Questions of Fit: A Nanobody on Aspartate--tRNA Ligase

Our target is aspartate--tRNA ligase from the fungus Coniochaeta, the enzyme that loads aspartate onto its transfer RNA; the sequence shown may be one domain of it. The binder is a nanobody, a single antibody domain that reaches its target mainly through three loops, CDR1, CDR2 and CDR3. Residues are counted sequentially along each chain, not by an antibody numbering scheme.

Target sequence: MAIAADFQRVYEVGPVFYFKNSGSDECLAEYIGLDLEMTLSYSYNELMQVVCGLLKDIFATVQSMRGLQILRQRQPSVDLVWPDKLPIVHFGDALQMLRKDGFDAEDKDLSAQDEKRLGELVKERYESDCYVLDRLPACAQPFYMQKCVEDLAWTNSFDVFVRGQRIGSGGQRIHEPQELRMSMRNTGMSEDDVEEYLIGFDLGIPPHGGASLDLDRLVAALLQLEDHCYLLPTISGLR

Starting binder sequence: QVQLVESGGGLVQPGRSLRLSCAASGYTSSFRYLAWYRQAPGKQRELVASIDIFRITFYADSVKGRFTISRDNGKNTVYLQMNSLKPEDTAVYYCNVGNGVYWGQGTQVTVSS

The two are predicted to dock like this:
């Protein structure tokens, strides 16, 4: 891993290819992703601030493009609105907002309808089309996700939403070897299954985290498309 | 109401390949951690491979270099490409989502001559 090789921040942008069944034997599919990995000096808020800054730059750049205005003649949409500081909403607070609005959000996770409505509520309260939902439930996170020190029911993780659509996720990873081993045992995972992974932590990997953004989903949210599987032709048309 | 449906299992000869898929429904937007496990008769269920939203993969030592996990975030689907299959790969393969919270019903893979 690049962080274990003493690089402080690493990112990659490019096509992601995979095989899928689509009614024929196989076909090659593609989307554009952005992946970020960085060391953390203080808290996972550093990671969220980098991601938020990147998103605002993308929003401003894309909304200034002449091709977007031409495309909007076929696919009507309005500009995103966002404040200088993107809202960061804790999962627990999001549950309270939804319950006050009459939604039965008792689960440890949000449904698509919950996420859509939350996006509307955030827009009303913060005047922002984009927000971060952080401190996600530990029961829905991978074994390697750092739990919140204050309350182990939550994690140092987040989702990024644009117009009620999740376009990315991120979080801080457990870096302490004993904490990682305990989390693995708590989920029924054997250390023997992943010995190569654990070696890096025994050698003293620093606190770190990462985020992943689906840029095709981001464009779909910008263009207000309900079905993001149309993205590749649309993006091509913008260029 | 999360439902996981595995497919792609079957009977194959040693050295051949299979591709498993697992389609998830009823879970809205956050399949952050996707995994394949397997269970041979009389044995405990064991991790085969996993992939997260950062596309970080883990493989059991017994399958590393032969199996490849991948995911389609747009369809909430995880795949397992299994190459160079061996008789010891014979098991029921299970899809897992939510770090052990949701399980599929399994698909049988049998490798025999």
């Amino acid at each position: 891993m690049a962080i274990a090789a003493d690089f402080q921040r690493v990112y990659e942008v490019g096509p992601v290819f995979y095989f899928k069944n689509s009614g024929s034997d196989e076909c090659l599919a593609e989307y554009i992703g952005l992946d970020l990995e960085m060391t953390l000096s203080y808290s996972y808020n550093e990671l969220m601030q980098v991601v938020c800054g990147l998103l605002k730059d993308i929003f401003a750049t894309v909304q200034s493009m002449r091709g977007l205005q031409i495309l909007r003649q076929r696919q009507p949409s309005v500009d995103l609105v966002w404040p200088d500081k993107l809202p960061i909403v804790h999962f627990g607070d999001a549950l309270q907002m939804l319950r006050k609005d009459g939604f039965d959000a008792e689960d440890k996770d949000l449904s698509a309808q919950d996420e859509k409505r939350l996006g509307e509520l955030v827009k009303e309260r913060y005047e922002s089309d984009c927000y971060v939902l952080d401190r996600l439930p530990a029961c829905a996170q991978p074994f390697y996700m750092q739990k919140c020190v204050e309350d182990l029911a939550w994690t140092n993780s987040f989702d990024v939403f644009v117009r009620g659509q999740r376009i990315g996720s991120g979080g801080q990873r457990i870096h302490e070897p004993q904490e990682l081993r305990m989390s693995m045992r708590n989920t029924g995972m054997s250390e023997d299954d992943v010995e190569e992974y654990l070696i890096g932590f025994d050698l003293g990997i620093p606190p770190h985290g990462g985020a992943s953004l689906d840029l095709d989903r981001l464009v779909a949210a910008l263009l207000q498309l309900e079905d993001h599987c149309y993205l590749l032709p649309t993006i091509s048309g913008l260029r | 109401q999360v439902q996981l449906v595995e497919s792609g299992g079957g009977l194959v000869q040693p050295g051949r390949s299979l591709r498993l898929s697992c389609a998830a429904s009823g879970y809205t937007s956050s399949f952050r951690y996707l995994a394949w496990y397997r269970q041979a008769p009389g044995k405990q269920r064991e991790l085969v491979a996993s992939i997260d939203i950062f596309r970080i993969t883990f493989y059991a030592d017994s399958v590393k270099g032969r199996f490849t996990i991948s995911r389609d975030n747009g369809k909430n689907t995880v795949y397992l490409q299994m190459n160079s299959l061996k008789p010891e790969d014979t098991a029921v393969y299970y899809c897992n989502v939510g770090n052990g919270v949701y399980w599929g019903q399994g698909t049988q893979v049998t490798v025999s001559s």

Every structure here is a computer prediction, and the binding outcomes are computed from those structures, not measured at the bench.

How does the starting design sit? In its predicted pose, CDR1 faces an acidic patch of the target: binder R32 forms a salt bridge with target D159, though target R166 is a like charge close by, and S29 hydrogen-bonds to E115. In CDR2, F54 lies against the small target residues S169, G170, G210 and A211, R55 pairs with D35, I56 rests on R173, and F58 nestles among F143, Y144, V194 and Y197. In CDR3, N99 hydrogen-bonds to the backbone of Q141. This is our first incumbent, the design each mutant must beat.

What happens if we trim CDR1 at two places, with S30A/R32S? Predicted affinity falls, and the incumbent stays. S30 only grazes D109 and R166, while R32 holds the salt bridge with D159. Serine has no charge to keep that bridge, which may matter most, but the two substitutions come together and the mutant's predicted pose is too uncertain to read new contacts from.

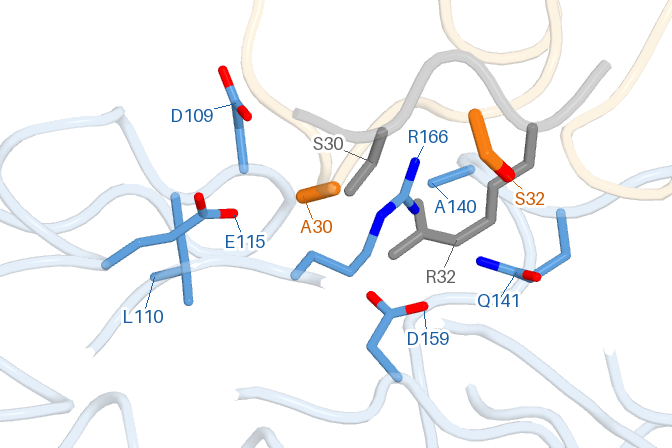
Close-up of S30A/R32S, with the old side chains in gray, the new ones in orange and target residues, including D109, D159 and R166, in blue. The close-ups each come from a single predicted structure, whose polar contacts are dashed; the discussion ignores those that don't recur across predictions.

Suppose we go the other way at position 30 and install a large aromatic, S30W? Predicted affinity holds about level, so the incumbent keeps its place. The tryptophan finds plenty to touch: R166, I167, G168, D214 and R217 of the target. Yet F58, over in CDR2, no longer rests on F143 and Y144, though it picks up M189. Perhaps the gains and losses offset each other; a bigger side chain is not automatically a better one.

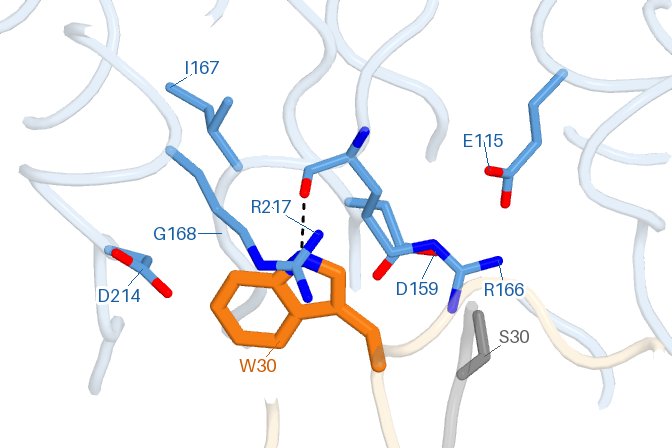
Close-up of S30W, with target residues R166, I167, G168, D214 and R217 among those drawn.

Can CDR2 and CDR3 each take a new ring, in R55Y/N99H? Predicted affinity falls, and the incumbent remains. Before the change, R55 bridges to D35 and hydrogen-bonds to Y31 and S212, while N99 bonds to the backbone of Q141 and touches P142 and T187. Tyrosine carries no positive charge for D35, a likely cost, but this pair cannot tell us which substitution does the harm, and the new arrangement is not predicted reliably.

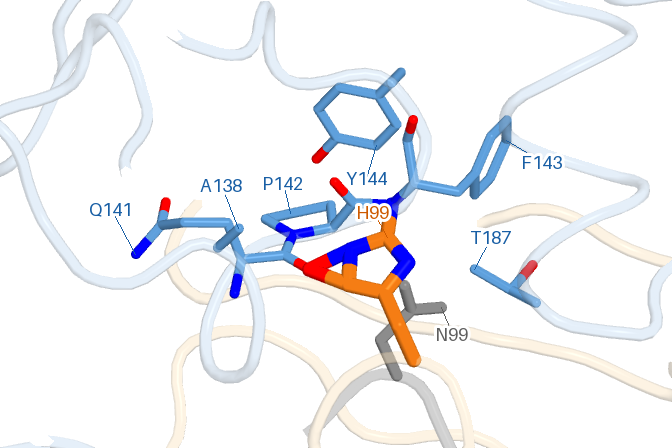
Close-up of the N99H change, with target residues Q141, P142, F143 and T187 among those drawn.

What if the charge at position 32 is reversed while a CDR2 aromatic is cut down, R32E/F58S? Predicted affinity falls again, leaving the incumbent untouched. Glutamate would bring a negative charge toward D159, where arginine had an attractive partner, and serine is far too small to replace F58 among F143, Y144, V194 and Y197. Either could hurt; the mutant doesn't separate them, and its pose is not trustworthy.

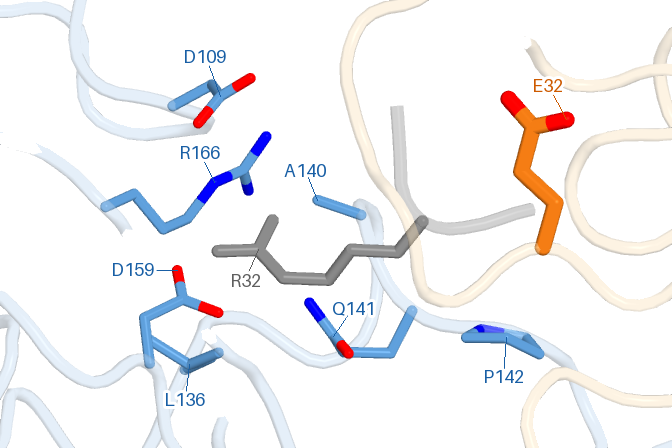
Close-up of the R32E change, with target residues D109, Q141, D159 and R166 among those drawn.

Would a purely greasy side chain do at position 32, tested alone as R32L? No: predicted affinity falls, and arginine stays. This time a single substitution carries the result. Leucine can form neither a salt bridge nor a side-chain hydrogen bond with D159, which probably explains the loss, although the prediction fails to settle on a dependable placement for the mutant.

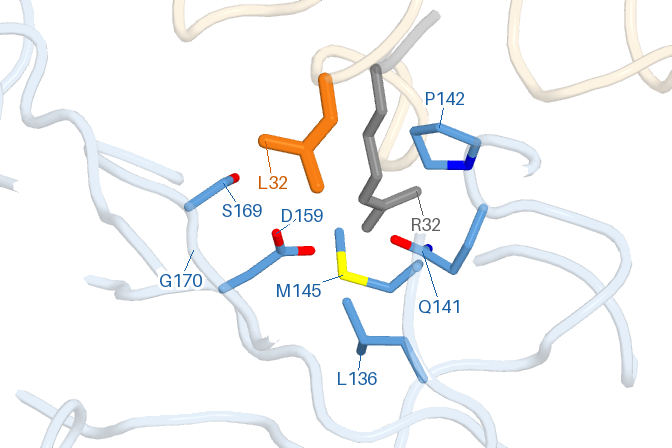
Close-up of R32L, with target residues L136, Q141, P142 and D159 among those drawn.

Could a neutral but polar residue serve at 32, if CDR2 also gains a charge, as in R32N/I53R? Predicted affinity falls, and we return to the incumbent. Asparagine gives up the charge that R32 offers D159. Meanwhile I53, which touches S169 and uses its own backbone to hydrogen-bond to S212, becomes a long, charged arginine. The two effects are tangled, and with no firm pose we cannot say which dominates.

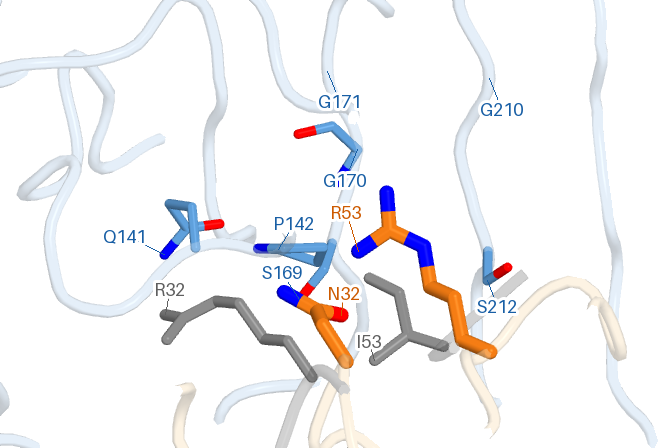
Close-up of R32N/I53R, with target residues Q141, S169, G170 and S212 among those drawn.

Now consider I56E/G100Q, which puts an acid in CDR2 and a longer polar side chain in CDR3. What does this pair do? Predicted affinity rises, and both substitutions are carried forward in a new incumbent. I56 merely rested on R173; E56 forms a salt bridge with it. G100 had no steady partner; Q100 hydrogen-bonds to the backbone of N186 and lies against T187. Opposite charges and a new polar contact plausibly help, but the pair was not split, so neither gets sole credit.

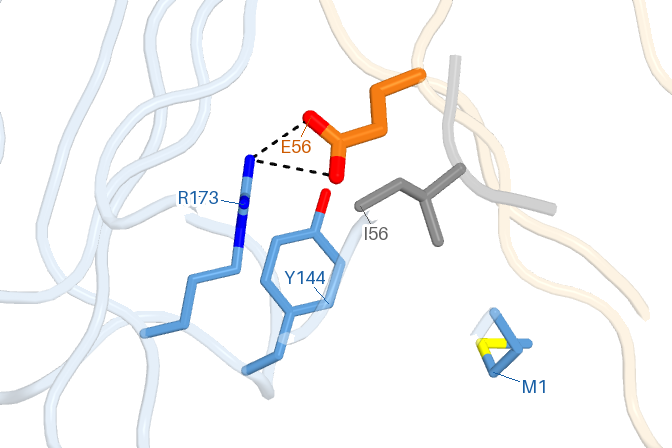
Close-up of the I56E change, with target residues M1, Y144 and R173 drawn.

With E56 and Q100 in place, does shaving a little bulk from CDR2 matter, as in I53V? Predicted affinity stays about where it was, so isoleucine is kept. In the incumbent I53 touches S169 and R166 only lightly, and valine keeps just a light touch on S169. R55 also loses its hydrogen bond to Y31. The two side chains are similar in size and character, which fits the small effect.

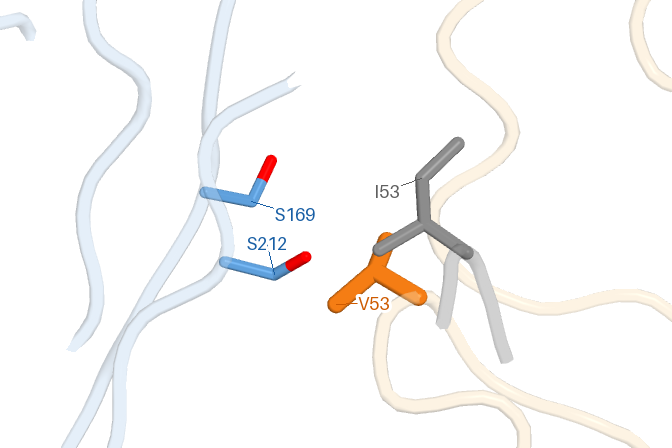
Close-up of I53V, with the old binder laid onto the new pose and target residues S169 and S212 drawn.

Might an aromatic ring beat the new glutamine in CDR3, in Q100F? Far from it: predicted affinity falls steeply, and Q100 stays. The glutamine side chain hydrogen-bonds to the backbone of N186, and phenylalanine's side chain cannot do that. Losing this bond is a reasonable suspect, though the mutant has no reliable pose to show what else goes wrong.

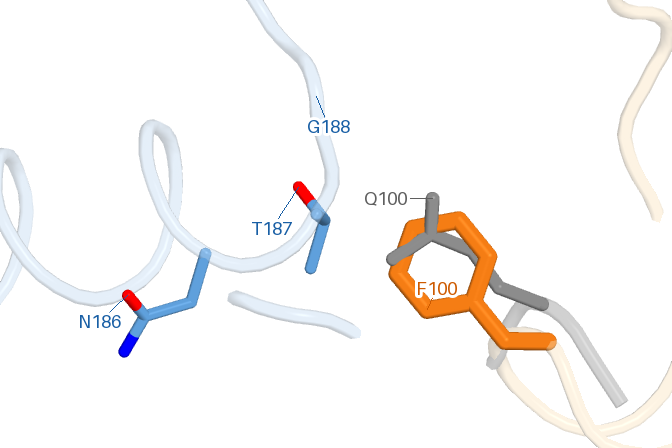
Close-up of Q100F, with target residues N186, T187 and G188 drawn.

Does position 58 need a ring at all, or only grease? The test is F58L. Predicted affinity is essentially unchanged, and the incumbent stands. F58 sits against F143, M184, M189 and Y197; leucine keeps F143 and Y197 and adds V194. The whole pose shifts somewhat, too, with L47 leaving M189 and Q100 bonding to the backbone of T187. It seems a hydrophobic side chain can suffice here without being aromatic.

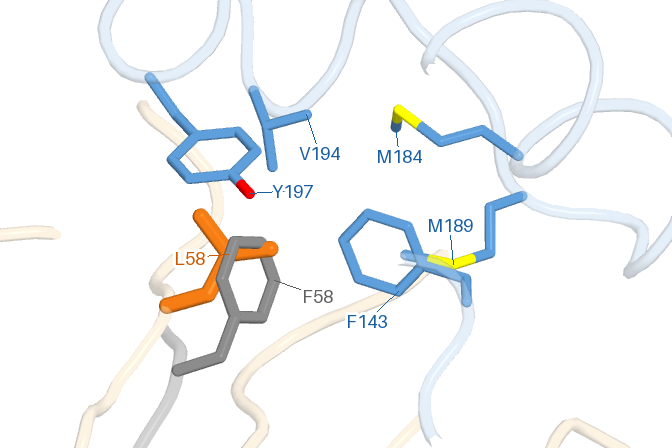
Close-up of F58L, with target residues F143, M184, M189, V194 and Y197 drawn.

What if a small polar residue of CDR1 becomes a greasy one, in T28I? Predicted affinity falls, and threonine is retained. T28 just brushes A112, and isoleucine finds no steady partner. Y27 gains S111, while R55 loses its hydrogen bond to Y31. These changes are modest, and the contacts do not really explain the drop.

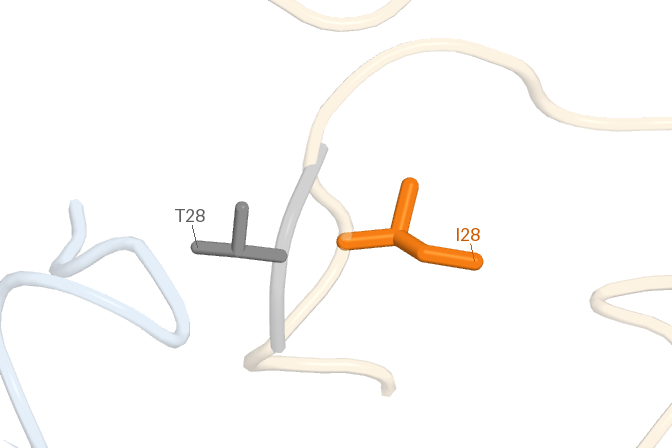
Close-up of T28I, with the old binder laid onto the new pose and no target residue close enough to be drawn.

Back to position 32, where R32 now bridges to both D109 and D159. What about a smaller ring that can still hydrogen-bond, R32H? Predicted affinity rises sharply, and H32 joins E56 and Q100 in the new incumbent. The histidine hydrogen-bonds to D159 and rests on Q141, and the arginine's like charge no longer faces R166. Combining a polar link with a flat surface may be what suits this spot, even at the price of the salt bridges.

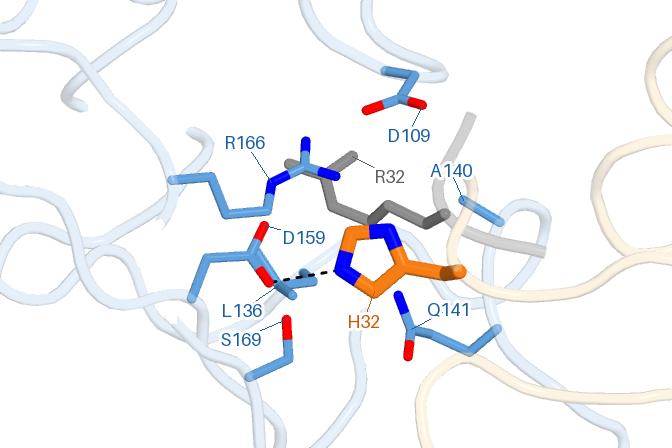
Close-up of R32H, with target residues D109, Q141, D159 and R166 among those drawn.

Can a flexible side chain replace the ring at the tip of CDR2, in F54M? Predicted affinity rises once more, and M54 is carried forward. F54 lies on S169, G170 and S212; methionine keeps all three and adds A211. Its slim, bendable chain may fit more snugly among such small residues. Nearby, L47 gains F143 and F58 gains M184.

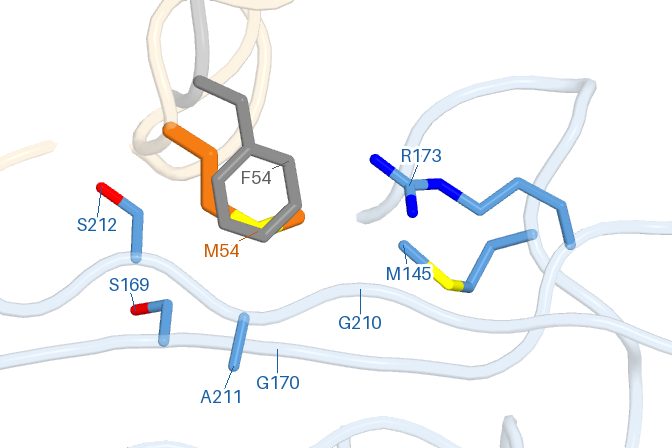
Close-up of F54M, with target residues S169, G170, G210, A211 and S212 among those drawn.

Histidine has now appeared at 32, so would it also help in CDR3, as N99H alone? Predicted affinity falls, and asparagine stays. Here is a puzzle: the backbone-to-backbone hydrogen bond with C139 survives, and H99 adds contact with C139, F143 and T187, plus a side-chain bond to the backbone of F143. More contacts, yet a worse prediction; nothing in the contacts accounts for it.

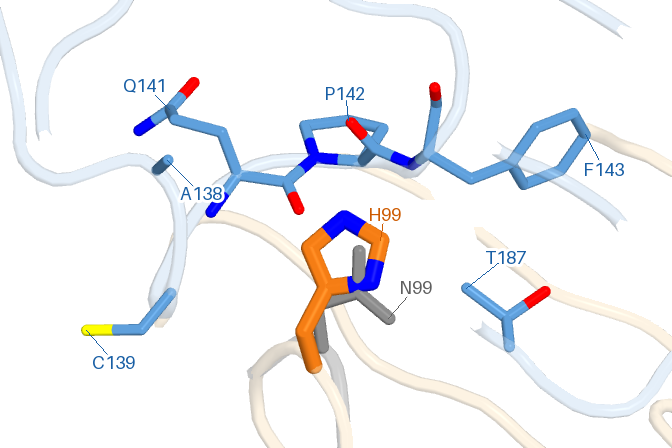
Close-up of N99H, with target residues C139, Q141, F143 and T187 among those drawn.

Do the two CDR1 tyrosines care which aromatic they are, in Y27W/Y33F? Predicted affinity barely moves, and both tyrosines remain. W27 leaves E106 but touches D109, L110 and S111; F33 keeps Q141 and P142 and adds F143. As a pair, the exchanges are tolerated, perhaps because each position still presents an aromatic face.

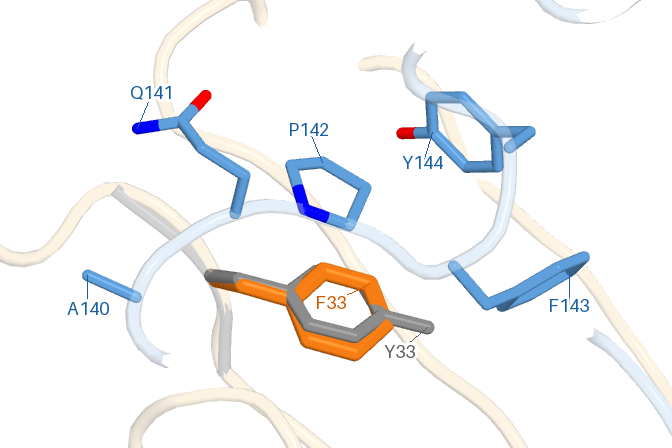
Close-up of the Y33F change, with target residues A140, Q141, P142, F143 and Y144 drawn.

And what does one extra carbon do in CDR3, in V101I? Predicted affinity is about the same, so valine stays. Both side chains rest on K108 and C139, and the slight increase in size appears to buy nothing of note.

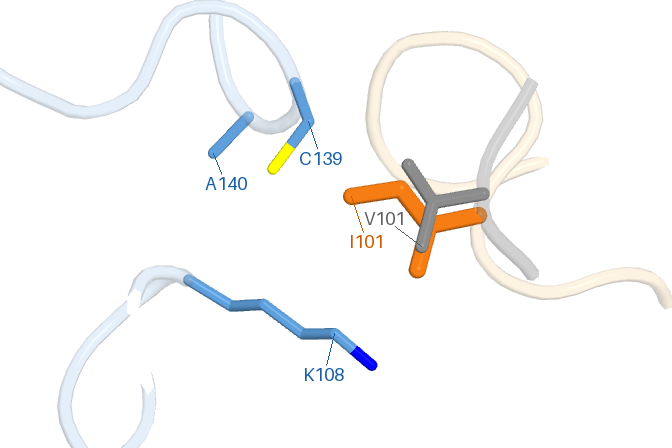
Close-up of V101I, with target residues K108, C139 and A140 drawn.

The incumbent left standing is therefore the mutant completed by F54M. It differs from the start by R32H, F54M, I56E and G100Q, and its predicted affinity is far higher than the starting design's.

Final binder sequence: QVQLVESGGGLVQPGRSLRLSCAASGYTSSFHYLAWYRQAPGKQRELVASIDIMRETFYADSVKGRFTISRDNGKNTVYLQMNSLKPEDTAVYYCNVGNQVYWGQGTQVTVSS

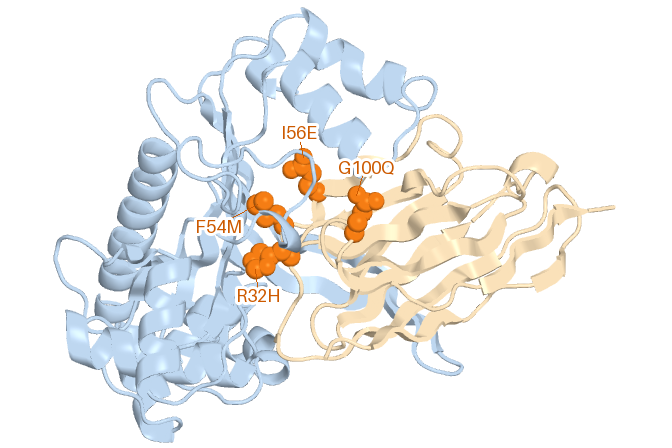
The whole final complex, with the target in pale blue, the binder in pale orange and the side chains that differ from the start as orange spheres.

So what does this target seem to want from a binder? At position 32, facing D159 and Q141, the predictions favor histidine. Leucine alone fails there, and serine, asparagine and glutamate all appear in losing pairs. Those were tried before E56 and Q100 arrived, so the comparison is not perfectly even.

In CDR2, position 54 favors a slim, flexible hydrophobic side chain against S169, G170, A211 and S212. Position 56 probably suits an acid facing R173, and position 100 in CDR3 a polar side chain that can reach the backbone of N186, but those two gains arrived together. Phenylalanine at 100 is the clearest thing to avoid. Position 58 accepts phenylalanine or leucine among F143 and Y197; serine there is doubtful, having been tried only alongside R32E.

Keep asparagine at 99 and threonine at 28, since the single changes tried there lower predicted affinity. Position 53 tolerates isoleucine or valine, while arginine there is suspect but unproven, as is tyrosine at 55. Conservative changes at 27, 33 and 101 bring little, and even a bulky tryptophan at 30 earns nothing overall. The broad lesson is that the predictions reward matching charge, polarity and size to the local surface, and that adding contacts is no guarantee of a better binder.